Nanobody designs against the flagellar rod protein FlgB

The starting design was a 125-residue nanobody set against a largely helical surface of FlgB, a flagellar basal body rod protein from Deltaproteobacteria. All structures and outcomes here came from a prediction model and may not reflect real binding.

Target sequence: MKTDFTVSVLAKAMNLRLQKHSAIASNLANADTPGFRPRSVSFEESLQQAVERRDTRQLGGLQARIEITDDGVPRLDGNSVSVDKQMAEMTENSTVYSATAEFLRRKLGMIKRVIE

Starting nanobody: EVQLVESGGGLVQPGGSLRLSCAASGFTFSRYLMAWFRQAPGKEREGVSGIFSLSGRTYYADSVKGRFTISSDNAKNTVYLQMNSLRPEDTAVYYCARGPVSLSLFSRPELYDYWGKGTLVTVSS

Here is the predicted structure of the unmutated complex.
Amino acid sequence: MKTDFTVSVLAKAMNLRLQKHSAIASNLANADTPGFRPRSVSFEESLQQAVERRDTRQLGGLQARIEITDDGVPRLDGNSVSVDKQMAEMTENSTVYSATAEFLRRKLGMIKRVIE
Amino acid sequence: EVQLVESGGGLVQPGGSLRLSCAASGFTFSRYLMAWFRQAPGKEREGVSGIFSLSGRTYYADSVKGRFTISSDNAKNTVYLQMNSLRPEDTAVYYCARGPVSLSLFSRPELYDYWGKGTLVTVSS
């Protein structure tokens, strides 16, 4: 089966969103851990670049960048996780993941009909 | 059935303003990236602006930053594009689109699964 470039983009975007979800879940699990600083997953610029170049190899090898990023002023125990911010990011990330999955399913269904 | 219906296009003089509307039905539009594209005769369709209503995040093409404002009304399932300081080069058919991917890719038309029929904006003396 020939893989459409758009299918590859959608699949990669979902994979990156799973990585982001894992980081958000870890941040939330550590909301009370002294000294903990939240991790963020960064991929948007790299994904945009691969898509602009239509570079299947760059897209396939794309990895998210994990950075330590404070949500705000650290608490007395040094923890800088904002539960509200992490929950909001989790909701947004899950929503985009689900919408992307729906489009991918529809796209794959269209490709299957053409091949059959 | 997913439908996107644009309105608000018309003829306007340079320096004028128009407000475009995109009425969405058949889905909860706040869960999707909604974007405006435009296509001038003989040119490729280009991304203008995008909004992800759930977070309120917005994006603008460099050519329209400071002049255009995208917004949404979740209760009406409607996206708006306020276009100020219009120039002749803004003349195009404007399309509303629904996309499932992030704002960093908002300008990629192949990543949008539903499109409206468009509304014509003409900026001319």
């Amino acid at each position: 089966m020939k893989t459409d470039f758009t299918v590859s983009v959608l699949a990669k975007a979902m994979n990156l969103r799973l990585q982001k979800h894992s980081a958000i879940a870890s941040n939330l699990a550590n909301a009370d851990t002294p000294g903990f600083r939240p991790r963020s997953v960064s991929f948007e610029e790299s994904l945009q670049q691969a898509v602009e170049r239509r570079d299947t190899r760059q897209l396939g090898g794309l990895q998210a960048r994990i950075e330590i990023t404070d949500d705000g002023v650290p608490r007395l125990d040094g923890n800088s996780v904002s539960v509200d911010k992490q929950m909001a990011e989790m909701t947004e990330n899950s929503t985009v993941y689900s919408a992307t999955a729906e489009f991918l399913r529809r796209k794959l269904g269209m490709i299957k009909r053409v091949i059959e | 059935e997913v439908q996107l219906v644009e309105s608000g296009g018309g003829l306007v003089q340079p320096g004028g303003s128009l407000r475009l509307s995109c009425a969405a039905s058949g889905f909860t539009f706040s869960r999707y990236l909604m974007a405006w594209f435009r296509q001038a005769p003989g040119k490729e369709r280009e991304g203008v602006s995008g909004i992800f209503s759930l977070s309120g995040r917005t994006y603008y093409a460099d050519s329209v930053k400071g002049r255009f404002t995208i917004s949404s009304d979740n209760a009406k399932n409607t996206v708006y594009l306020q276009m100020n300081s219009l120039r002749p080069e803004d003349t195009a058919v404007y399309y509303c689109a629904r996309g499932p991917v992030s704002l960093s890719l908002f300008s990629r038309p192949e990543l949008y699964d539903y499109w409206g029929k468009g509304t014509l904006v003409t900026v001319s003396s």

Numbering is sequential along each chain, without an antibody numbering scheme. CDR1 (R31, Y32) and CDR2 (F52, L54, R57) lay along the target helix between T91 and E102. CDR3 reached from target F103 and R106 across to target V9 and the helix carrying E44, L47, Q48 and V51. Every replacement was made in the nanobody and compared with the parent, the best design up to that point.

Design 1. S102I replaced a CDR3 serine that hydrogen-bonded to target E44. In the model, it appeared to enhance binding. I102 rested against target A13, and nanobody P100 shifted from target A99 and T100 toward L10. In CDR1, R31 gained a salt bridge to target E102, and Y32 reached target F103. Covering a nonpolar patch was probably worth more than the serine's hydrogen bond. This design became the parent.

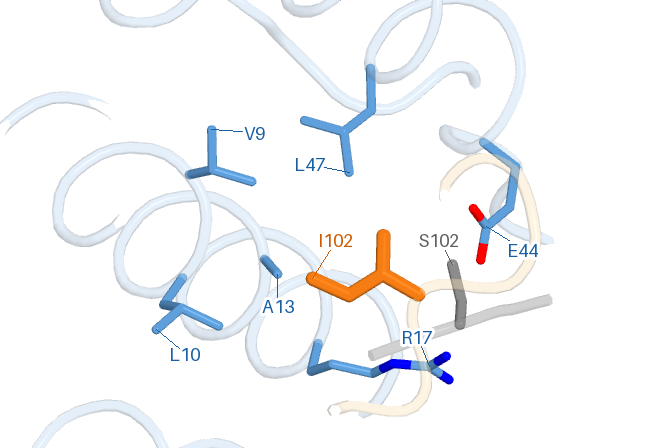
S102I near target A13, E44 and L47, with the old side chain gray, the new one orange and target residues blue. Each close-up shows one of several predicted models, with close polar atoms joined by dashes; the text counts only contacts that most of the models share.

Design 2. E110D and Y114G were made together in CDR3. E110 had a backbone hydrogen bond to target K107, while Y114 lay against target R106 and hydrogen-bonded to it. The predicted result was a setback. D110 only grazed the target, G114 made no lasting contact, and nanobody L103 lost its backbone bond to target E44. Removing the ring from beside R106 was a plausible cause, but neither replacement was tested alone.

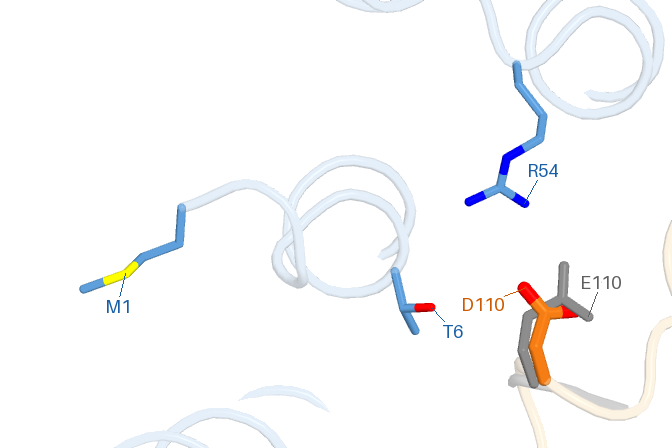
E110D with target M1, T6 and R54.

Design 3. L103Y changed a CDR3 leucine whose backbone hydrogen-bonded to target E44. In silico, affinity was on par with the parent's. Y103 kept that bond, leaned on E44 and added a hydrogen bond to target E92. The extra contacts did not explain the flat result, and the replacement was not kept.

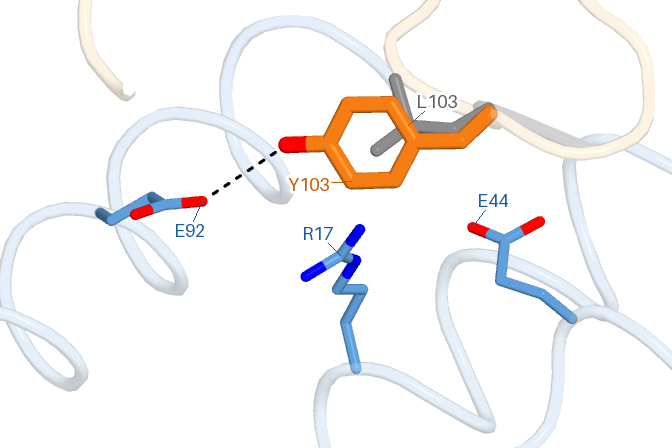
L103Y with target R17, E44 and E92.

Design 4. L105Y replaced a CDR3 leucine nestled against target L47, Q48 and V51. Modeled binding was impaired. Y105 touched Q48, V51 and E52 but not L47. Nanobody L103 and S104 lost backbone-mediated hydrogen bonds to target E44, and the R31 salt bridge disappeared. The bulky ring probably nudged the loop out of position on this helix.

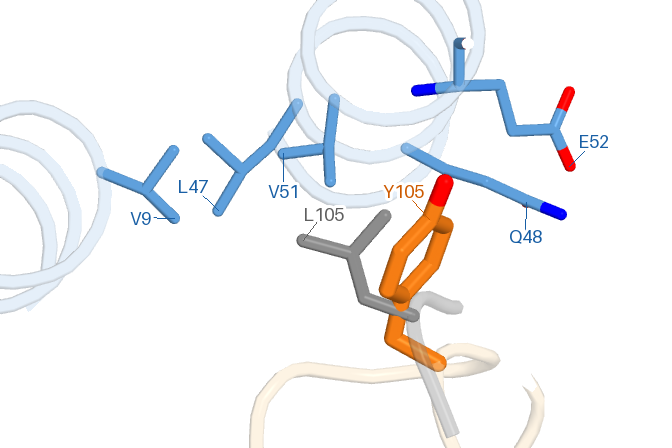
L105Y with target L47, Q48, V51 and E52.

Design 5. I102T changed the isoleucine that rested on target A13. Computationally, this was a setback. T102 merely brushed target E44 and L47, and the contacts that R31, Y32 and P100 had gained in design 1 were lost. Threonine is branched like isoleucine but shorter and polar, so, taken with the serine result, the site seemed to prefer a larger hydrophobic side chain.

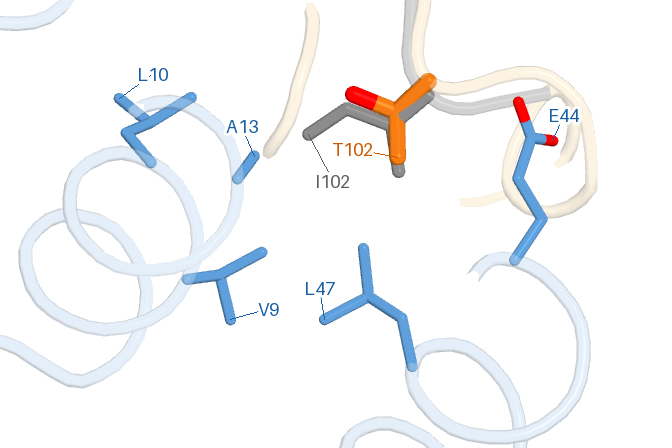
I102T with target L10, A13, E44 and L47.

Design 6. L103G and D113E were combined in CDR3. L103 had its backbone bond to target E44, while D113 touched target F103 and formed a salt bridge with R106. Predicted affinity improved over the parent's. G103 had little contact with the target, and E113 stayed on F103 but now bonded to R106 through its backbone. Nanobody R98 moved away from the like-charged R106 and paired with target E102, which R31 released. P100 regained target A99 and T100, while Y32 left F103. The loop seemed to have settled into a better charge arrangement, though this design alone could not apportion the credit. It became the parent.

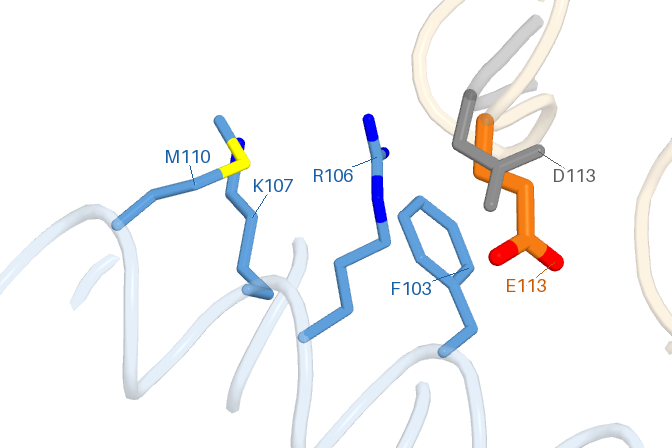
D113E with target F103, R106, K107 and M110.

Design 7. G103L restored leucine in place of the glycine, which lay loosely near target E44 and L47. The model indicated weaker binding. L103 hardly met E44, and neighboring I102 lost its contact with target L47. E113 exchanged its backbone bond to target R106 for a salt bridge. Because E113 was retained, this comparison showed that glycine mattered to the prediction, perhaps by letting the loop bend in a way that neither leucine nor tyrosine allowed. The parent kept G103.

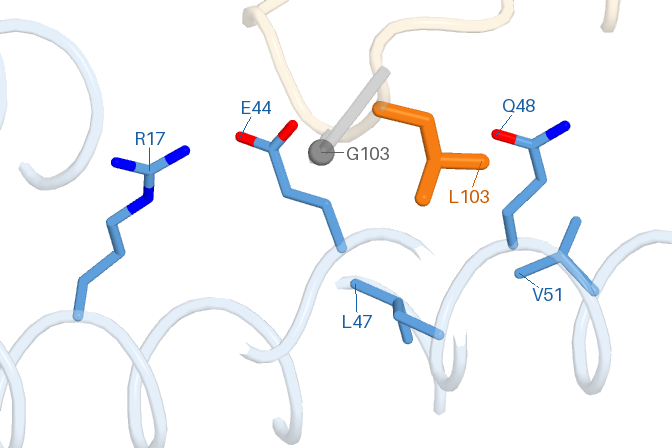
G103L with target E44, L47, Q48 and V51.

Design 8. Y32N in CDR1 was paired with R57F in CDR2. Y32 lay on target A99 and hydrogen-bonded to E102, and R57 formed a salt bridge with target E92. The prediction was a large setback. The model could not place the nanobody reliably, so no new contacts could be read. Losing an aromatic contact and a charge pair at once was the likely reason, with the share of each unknown.

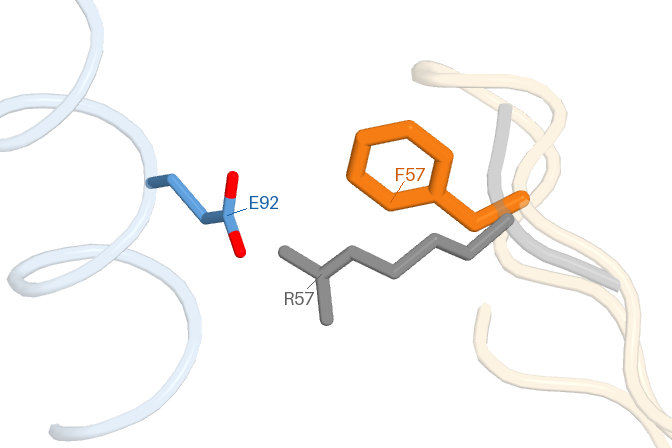
R57F beside target E92, with the variant laid onto the parent's pose.

Design 9. R31Y replaced a CDR1 arginine that leaned on target T95. Modeled affinity was about the same as the parent's. Y31 leaned on T95 too. With R98 now paired to target E102, position 31 apparently needed only to cover the threonine, which either side chain could do. The parent was unchanged.

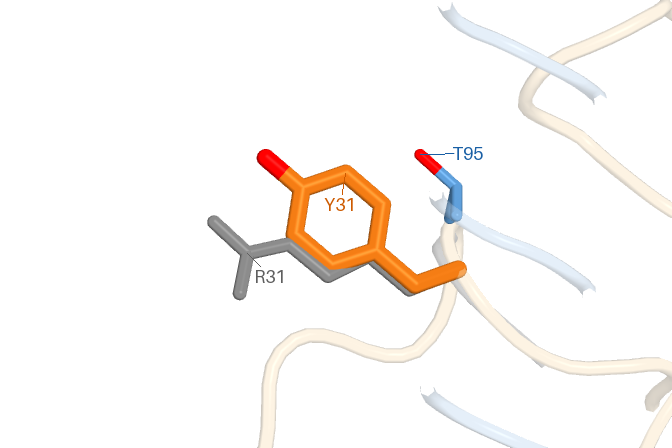
R31Y with target T95.

Design 10. Y32H changed only the CDR1 tyrosine that contacted target A99 and E102. It appeared to impair binding in the model. H32 made only glancing contact with either residue. Its smaller ring probably could not both cover the alanine and reach the glutamate. This suggested that losing Y32 had also contributed to the result of design 8.

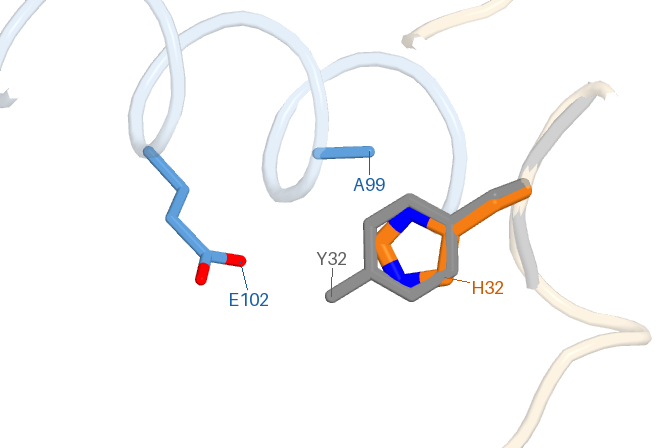
Y32H with target A99 and E102.

Design 11. P100V replaced a CDR3 proline seated on target A99, T100 and F103. The predicted effect was neutral. V100 kept A99 and F103 but not T100, and nanobody S104 gained a backbone hydrogen bond to target Q48. A compact nonpolar side chain seemed sufficient here, even without proline's rigidity. The parent kept P100.

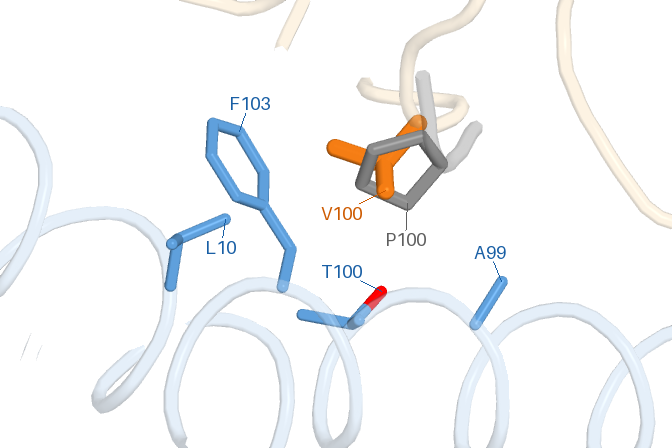
P100V with target L10, A99, T100 and F103.

Design 12. E113K reversed the charge of the glutamate that touched target F103 and bonded through its backbone to R106. In silico, affinity fell far below the parent's. K113 found no stable partner and the pose shifted. CDR1 lost its contacts with target T95, A99 and E102, while nanobody R57 picked up a salt bridge to target E89. A positive charge was probably repelled near target R106 and K107, where both aspartate and glutamate had been accommodated.

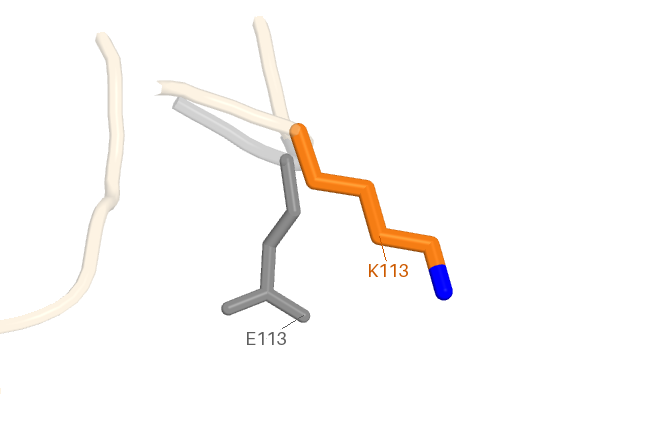
E113K, with the parent laid onto the new pose and no target residue close enough to draw.

Design 13. L111R replaced a CDR3 leucine that had rested against target V9 in the starting design. Modeled binding was severely impaired, and no dependable pose emerged. The likely cause was a long, charged side chain forced into nonpolar surroundings near target V9 and F103.

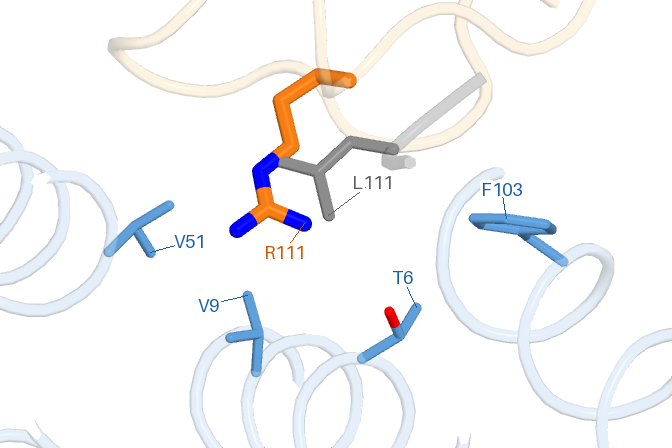
L111R with target T6, V9, V51 and F103.

Design 14. Y112F removed the hydroxyl from a CDR3 tyrosine that only skimmed target F103. The change was computed to be neutral. F112 remained just as peripheral, and nanobody E113 lost its backbone bond to target R106. Neither that bond nor the hydroxyl seemed to matter much, and the replacement was not carried forward.

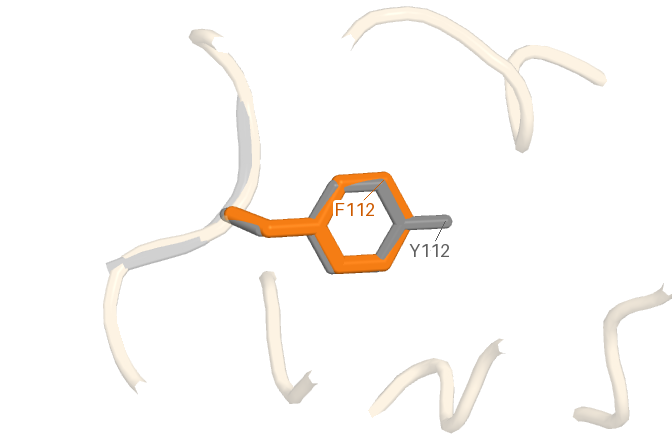
Y112F, with no target residue close enough to draw.

Design 15. L105N replaced the CDR3 leucine that, in this parent, lay on target Q48, V51 and E52. Predicted affinity improved. N105 sat against Q48 and hydrogen-bonded to it through its own backbone. Neighboring S104 settled onto target E44, with a backbone-to-backbone hydrogen bond, and also bonded to E45. In contrast to tyrosine, the small polar side chain probably let the loop lie closer to this polar stretch of helix. The replacement was kept.

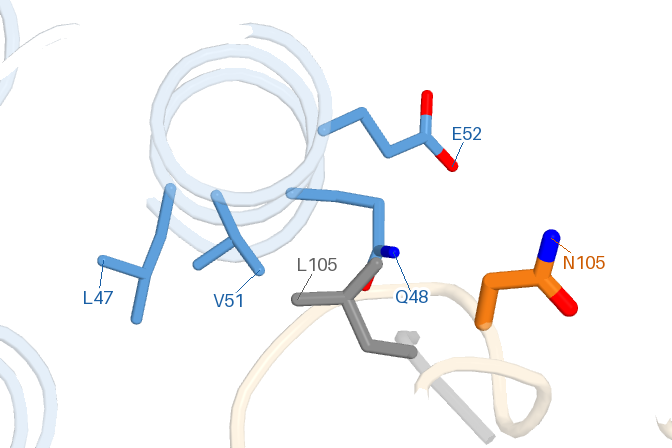
L105N with target L47, Q48, V51 and E52.

Design 15 was the best overall, carrying S102I, L103G, L105N and D113E. It was predicted to bind far better than the starting design, with a confidently modeled interface.

Final nanobody: EVQLVESGGGLVQPGGSLRLSCAASGFTFSRYLMAWFRQAPGKEREGVSGIFSLSGRTYYADSVKGRFTISSDNAKNTVYLQMNSLRPEDTAVYYCARGPVIGSNFSRPELYEYWGKGTLVTVSS

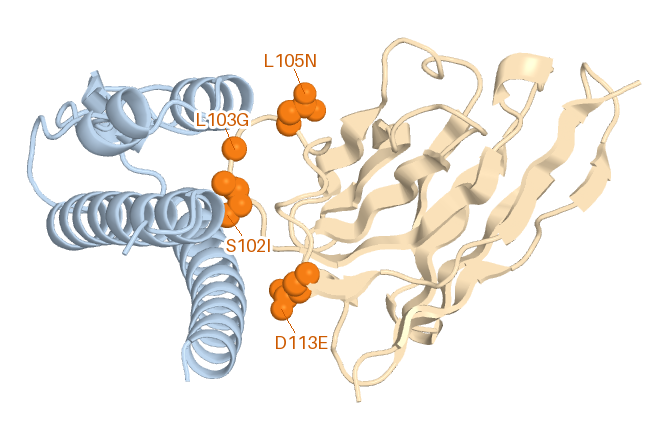
The final complex, with the target pale blue, the nanobody pale orange and side chains that differ from the start shown as orange spheres.

Against this target, the predictions favored hydrophobic side chains facing its nonpolar patches: isoleucine at nanobody position 102 for target A13 and L47, proline or valine at 100 for target A99 and F103, and leucine at 111. Beside the target's polar E44, E45 and Q48, they favored a flexible stretch of small residues, G103, S104 and N105, with hydrogen bonds from the last two. They also favored tyrosine at 32 for target A99 and E102, and an acidic residue at 113. Nanobody R57 paired with target E44 and E92, R98 with target E102, and Y114 with target R106, while F52 and L54 covered the target helix from E92 to V96, although none of these was tested alone. Positions 31 and 112 tolerated the aromatic replacements tried. The predictions argued against positive charge at 111 or 113, small polar residues at 102, a bulky ring at 105, leucine back at 103, and a shorter side chain at 32.